Student: How does a nanobody grip a surface where acidic side chains sit among hydrophobic patches and exposed strand backbone? That is the problem posed by this site on a GIY-YIG domain-containing protein.

Target: MSYFTYILRCSDDSFYTGSTNDIEKRLHEHNNLKSGAHYTKIRRPVELVYHEVFETMSEARKREYVIKQLTRKEKMILIEDCET

Starting nanobody: QVQLVESGGGVVQPGRSLRLSCAASGSIIYFPLMGWYRQAPGKQRELVASISSSGSRINYADSVKGRFTISRDNSKNTMYLQMNSLKPEDTAVYYCYAKGGYYTYYGSRERYDYWGQGTQVTVSS

Predicted structure:
């Protein structure tokens, strides 16, 4: 079973960080459903720009916490590595 | 493991068009970036075009701007390159590329990327 830590780019060019066991389902929720986060619901559409894969949800949630503490510049460095 | 398979290459006269396809064996929604690279004989592989997961961010090499169009269809797990007004200098092997996520162990991160085997495009009189 795979667990994910992810970053979304929102319509206002801000970033949202989360974790999930199903990125496809979660991205659909963020963009289309009430079960998405408030932050992303008011900033639709959002797109996946970064993810990391873990064997446990505990690891994914710990990484989510770390990424949430990063500055925008630091998050852009993560995203730029993925995009290059 | 995801496999990428290019198709649509061939031999054409200058000024004609080709459309390349890159079919993935799995979901491409996980790829924040996909792209086309090309390598001509005796030259280094170069980026032709790249596209983000939603299609909202697209980049082209200067040499192909206005002639080539990249797109992706996440529902069909396929990326495309429409190549119009082809020139002899476009002759190359074209490779599909997908940038994956990161795989974490030993306290470090390793990126996993995917490449196709390439499709030949030859533009000659």
């Amino acid at each position: 079973m795979s667990y994910f830590t992810y970053i979304l780019r929102c319509s206002d060019d801000s970033f949202y960080t989360g974790s999930t066991n199903d990125i496809e389902k979660r991205l659909h929720e963020h963009n289309n459903l009430k079960s998405g986060a408030h932050y992303t619901k008011i900033r639709r559409p959002v797109e996946l720009v970064y993810h990391e894969v873990f064997e446990t949800m505990s690891e994914a949630r710990k990484r989510e916490y770390v990424i949430k503490q990063l500055t925008r510049k630091e998050k852009m460095i993560l995203i730029e590595d993925c995009e290059t | 493991q995801v496999q990428l398979v290019e198709s649509g290459g061939g031999v054409v006269q200058p000024g004609r068009s080709l459309r390349l396809s890159c079919a993935a064996s799995g979901s491409i929604i996980y790829f924040p970036l996909m792209g086309w690279y090309r390598q001509a004989p005796g030259k280094q592989r170069e980026l032709v075009a790249s596209i983000s997961s939603s299609g909202s961010r697209i980049n082209y090499a200067d040499s192909v701007k206005g002639r080539f169009t990249i797109s992706r269809d996440n529902s069909k797990n396929t990326m495309y390159l429409q190549m119009n007004s082809l020139k002899p200098e476009d002759t190359a092997v074209y490779y599909c590329y997908a940038k994956g996520g990161y795989y974490t162990y030993y306290g470090s991160r390793e990126r996993y990327d995917y490449w196709g085997q390439g499709t030949q495009v030859t533009v000659s009189s």

Tutor: It has to satisfy polar groups while covering nonpolar ones. Here CDR1 lies against target I23, E24 and V49, CDR2 surrounds target E47, and CDR3 follows the target strand from Y50 to F54. Numbering is sequential along each chain. All structures and binding effects here are computed, and however reasonable they look, none is measured. Each variant is compared with the template, the best design so far.

Student: What does S53N do in CDR2?

Tutor: Predicted affinity rises, and this becomes the template. Serine hydrogen-bonds to target E47 and the L48 backbone, whereas asparagine rests against L48. That exchange does not readily explain the gain.

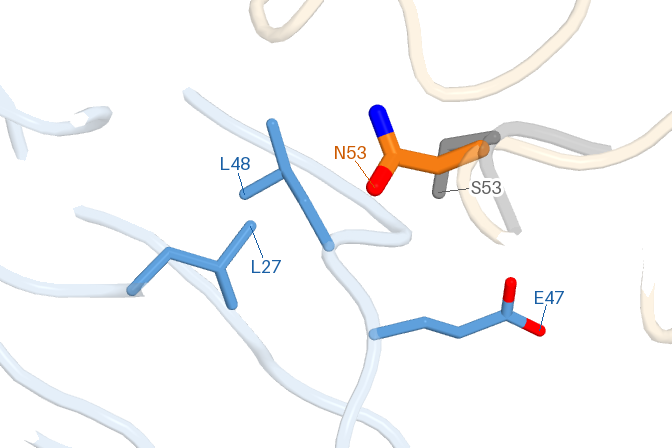
S53N, with the old side chain gray, the new one orange, and target L27, E47 and L48 blue. Here and below, any dashes link polar atoms that lie close in one sampled model; the text follows the consensus of the predictions, so the two can differ.

Student: And P32N in CDR1?

Tutor: It ranks worse. Both residues touch target V49, so the cost may lie in losing proline's shape and its restraint on the loop.

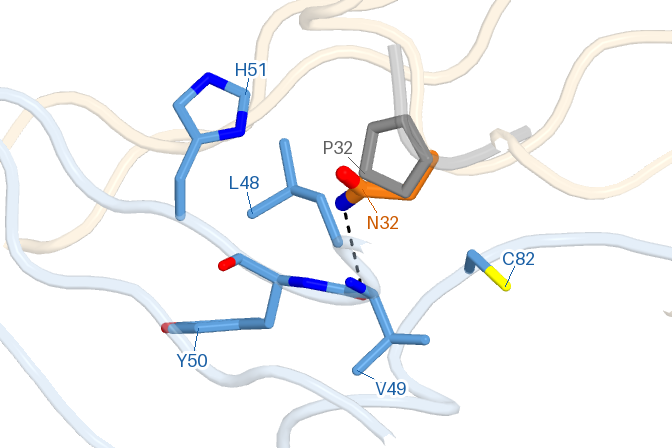
P32N beside target L48, V49 and C82.

Student: What about R111H in CDR3?

Tutor: Predicted affinity falls. Arginine hydrogen-bonds to the backbone of target D81, while histidine only grazes C82. Binder K99 picks up a bond to that backbone, but binder Y30 and N53 lose contacts with target H51 and L48, respectively.

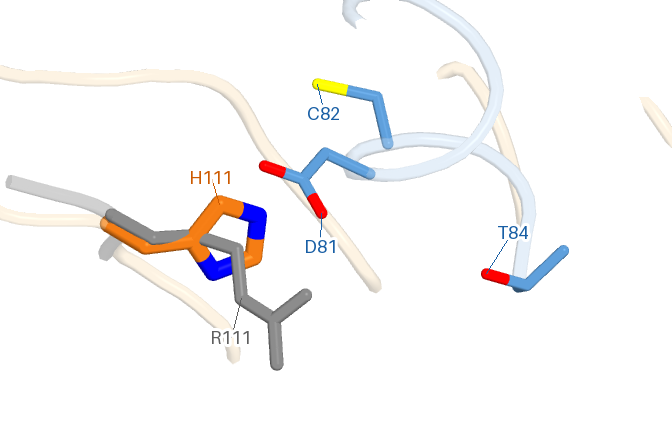
R111H near target D81, C82 and T84.

Student: How does Y30F fare in CDR1?

Tutor: Predicted affinity is lower. Phenylalanine still meets target I23 but loses tyrosine's packing with F4 and its backbone hydrogen bond to H51. The hydroxyl may help position the residue.

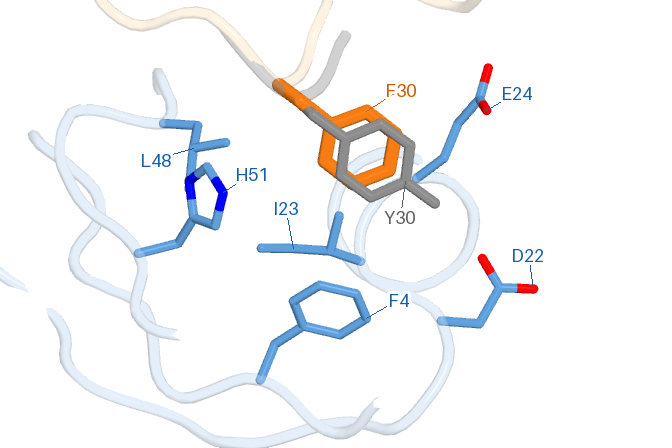
Y30F with target F4, I23 and H51.

Student: What happens with P32F+G100Y, spanning CDR1 and CDR3?

Tutor: It ranks far worse. In the template, proline contacts target V49 and glycine skims H51. The variant cannot be placed reliably on the target, perhaps because the rings need more room than is available.

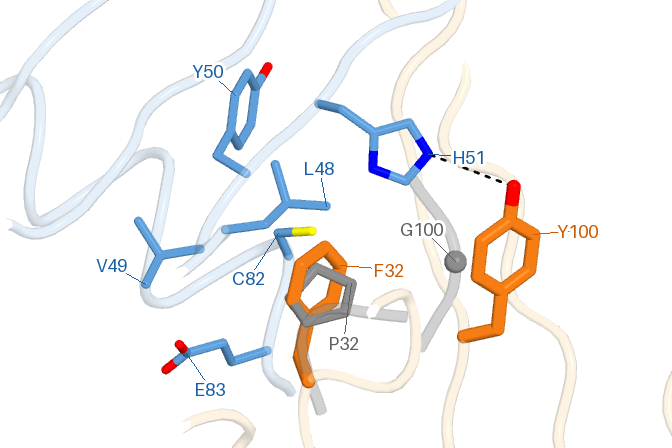
P32F+G100Y with target V49, H51 and C82.

Student: And S54N+T104V, in CDR2 and CDR3?

Tutor: Predicted affinity is higher, so both mutations join the template. Asparagine keeps the packing and backbone hydrogen bond with target E47, though serine's side-chain bond goes. Valine retains threonine's contact with target F54, adds E52 and pairs backbone to backbone with V53. Valine generally suits strands, but either mutation could be responsible.

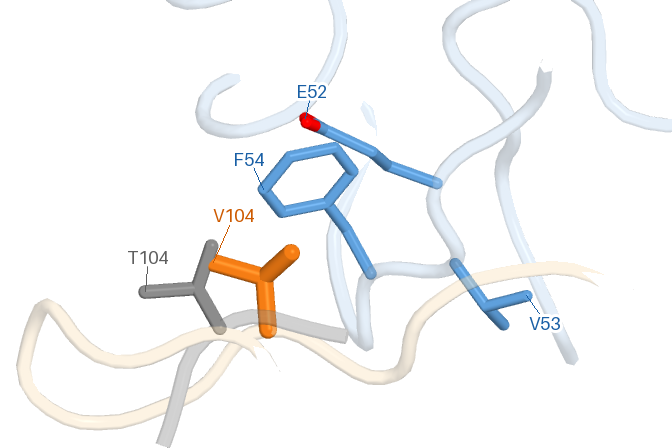
T104V alongside target E52, V53 and F54.

Student: What comes of Y30F+P32I?

Tutor: The pair ranks worse. The ring still touches target F4 and I23, and isoleucine adds target C82 to proline's L48 and V49. These contacts leave the decline unexplained, although both positions have already proved sensitive.

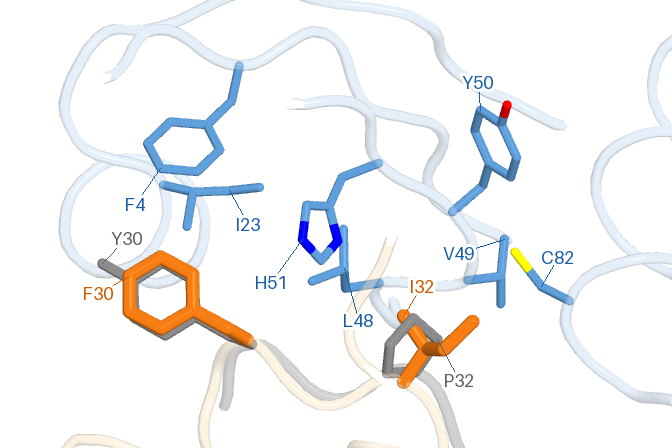
Y30F+P32I among target F4, I23, V49 and C82.

Student: How about G101L+Y102R in CDR3?

Tutor: Predicted affinity falls sharply, and no trustworthy bound arrangement emerges. Glycine hardly meets target H51, but tyrosine lies against target Y50 and E52, hydrogen-bonds to E80 and pairs its backbone with H51 and V53. Either mutation might disrupt that pairing.

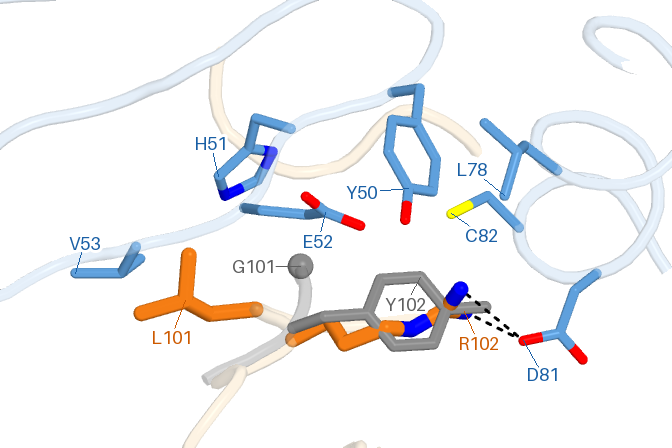
G101L+Y102R with target Y50, H51, E52 and V53.

Student: What does G101T do alone?

Tutor: It ranks worse. Threonine hydrogen-bonds to target H51 and packs against H51 and V53, but binder Y102 loses its backbone bond to H51. The added contacts may come at the expense of a loop shape that glycine allows.

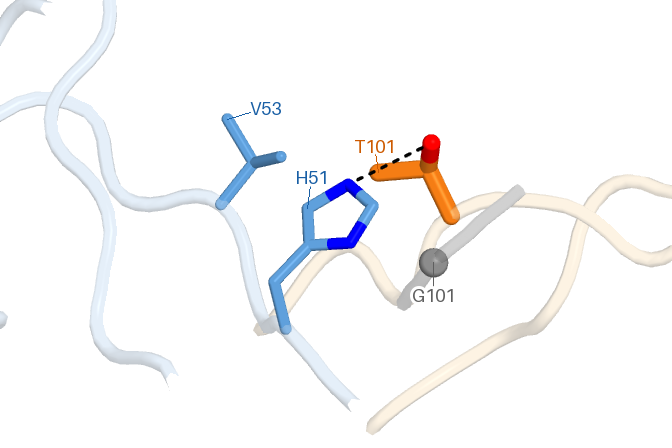
G101T beside target H51 and V53.

Student: And P32I+N54S?

Tutor: Predicted affinity is lower. Isoleucine keeps target V49 but loses proline's contact with L48, while serine restores a side-chain hydrogen bond to target E47. The mutations' separate effects are unknown.

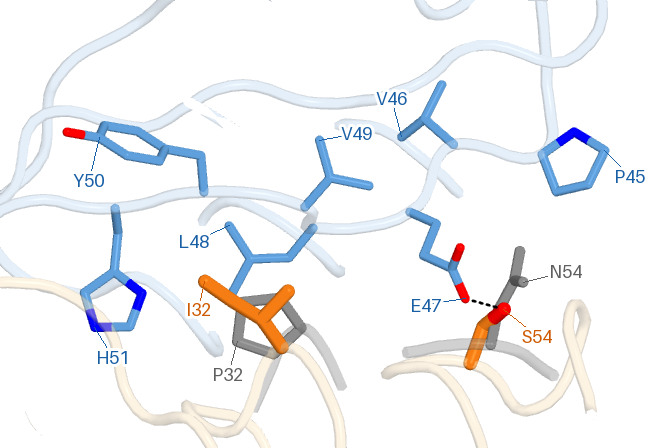
P32I+N54S along target E47, L48 and V49.

Student: What about S27N+I29K in CDR1?

Tutor: This variant ranks far worse. Binder position 27 only brushes target E24 either way. Lysine forms a salt bridge with E24 but gives up isoleucine's contact with target L27, and binder N53 leaves target L48. An exposed charge pair may be poor compensation for nonpolar packing.

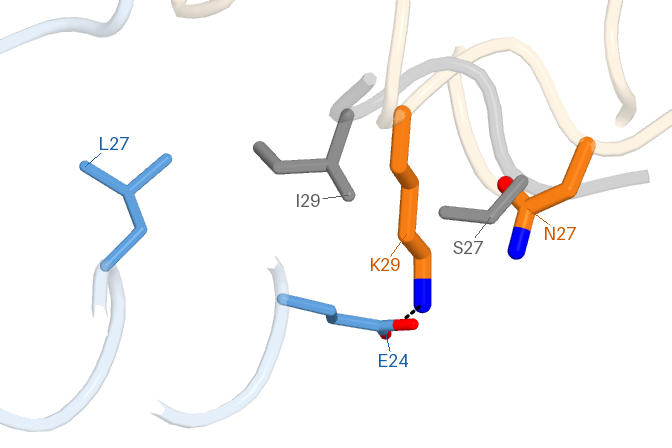
S27N+I29K near target E24 and L27.

Student: How does G101Y compare?

Tutor: Predicted affinity falls, although tyrosine covers target H51 and V53 where glycine scarcely touches. As with threonine, this suggests that smallness or backbone freedom matters more here than added contact.

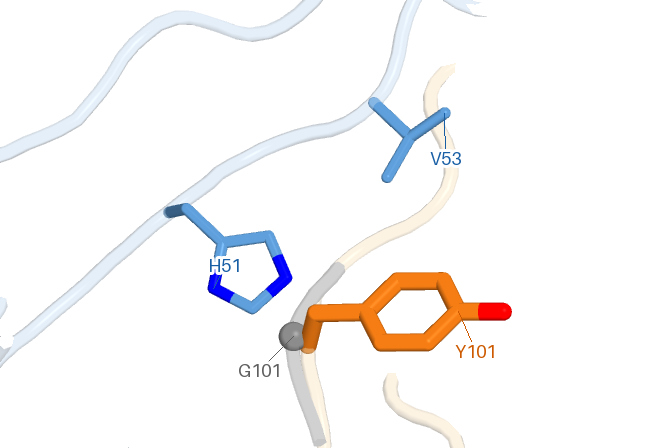
G101Y with target H51 and V53.

Student: And P32A+G100L?

Tutor: Predicted affinity is much lower. Alanine keeps target V49 but loses L48. Leucine turns glycine's slight contact with target H51 into packing and a backbone hydrogen bond. Losing proline's rigidity or glycine's flexibility could outweigh that.

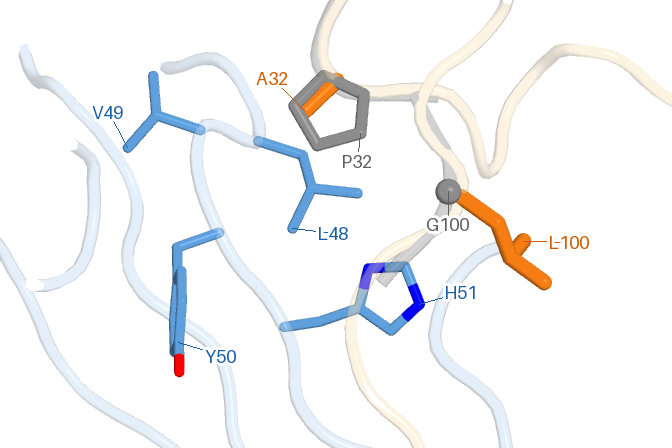
P32A+G100L beside target L48, V49 and H51.

Student: What happens with G101T+Y103V in CDR3?

Tutor: It ranks far worse. Threonine again engages target H51 and V53, while valine nearly loses tyrosine's contact with V53. The drop exceeds that of G101T alone, suggesting that Y103V adds a cost in this setting.

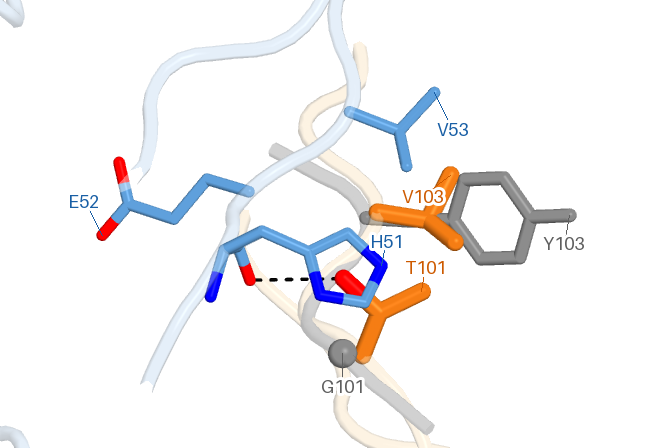
G101T+Y103V along target H51, E52 and V53.

Student: How about R111K+Y112T, further along CDR3?

Tutor: Predicted affinity rises, and both mutations enter the template. Arginine's salt bridge in the current template, to target E80, gives way to a glancing lysine contact with D81. Neither residue at binder position 112 holds a steady contact. Binder P32 gains packing with target C82, so the benefit may be indirect.

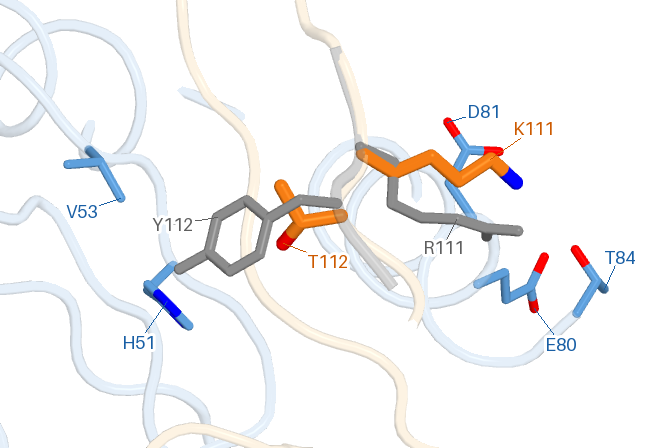
R111K+Y112T with target H51, E80 and D81.

Student: What does S52T+Y103R do, across CDR2 and CDR3?

Tutor: Predicted affinity is essentially unchanged, so the template stays. Threonine preserves serine's hydrogen bond to target E47. Arginine largely loses tyrosine's contact with target V53, perhaps offset by a new salt bridge between binder R57 and target E83.

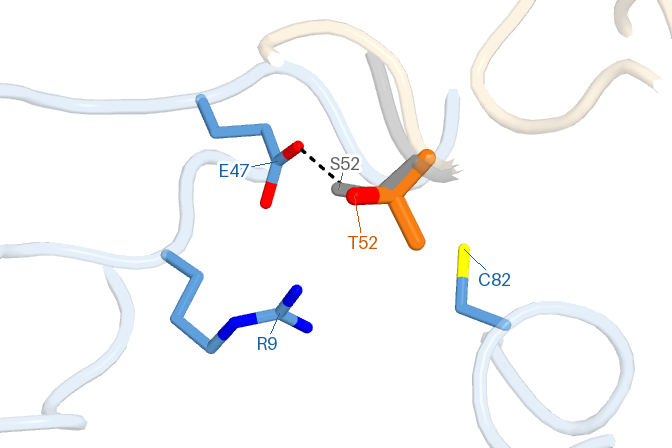
S52T near target R9, E47 and C82.

Student: And I29T?

Tutor: It ranks worse. Threonine keeps target E24 but loses L27, while binder Y30 and P32 lose target F4 and C82, respectively. Isoleucine's larger nonpolar side chain probably helps seat CDR1.

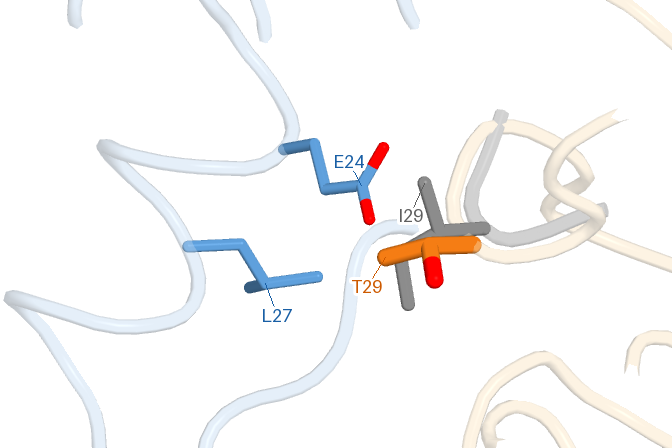
I29T beside target E24 and L27.

Student: What about I29P+N53S?

Tutor: Predicted affinity falls steeply. Proline meets target I23 instead of E24 and L27. Serine bonds to the target L48 backbone but lacks asparagine's packing with E47 and L48 and its backbone bond to E47. Given the earlier single mutations, both may contribute.

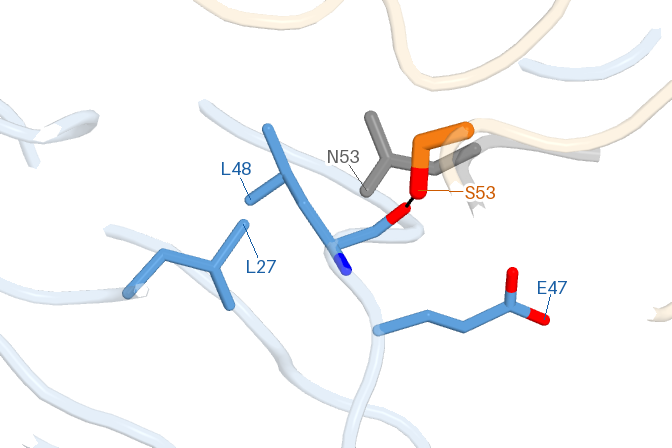
N53S with target L27, E47 and L48.

Student: Which design comes out best overall?

Tutor: The one carrying S53N+S54N+T104V+R111K+Y112T. It ranks far better than the start, and its interface is confidently predicted.

Final nanobody: QVQLVESGGGVVQPGRSLRLSCAASGSIIYFPLMGWYRQAPGKQRELVASISNNGSRINYADSVKGRFTISRDNSKNTMYLQMNSLKPEDTAVYYCYAKGGYYVYYGSREKTDYWGQGTQVTVSS

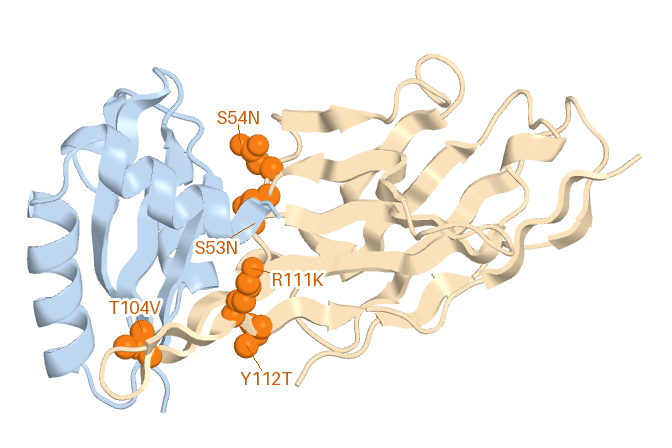
The final complex, with the target pale blue, the binder pale orange and the side chains that differ from the start as orange spheres.

Student: So what does this target want from a binder?

Tutor: In CDR1, the predictions favor nonpolar I29 against target E24 and L27, tyrosine at 30 against target F4 and I23, and proline at 32 against target L48, V49 and C82. In CDR2, they favor neutral polar residues around target E47, with a hydroxyl at 52 and asparagines at 53 and 54.

In CDR3, they favor Y102 pairing with the backbone of target H51 and V53, beside V104 covering target E52 and F54. Support for these residues, and for binder N54, K111 and T112, comes only from combined mutations.

The predictions argue against replacing binder P32, enlarging the glycines at 100 and 101, or making position 29 polar. An extra hydrogen bond or salt bridge does not ensure higher predicted affinity, and preserving packing and loop shape appears to matter more.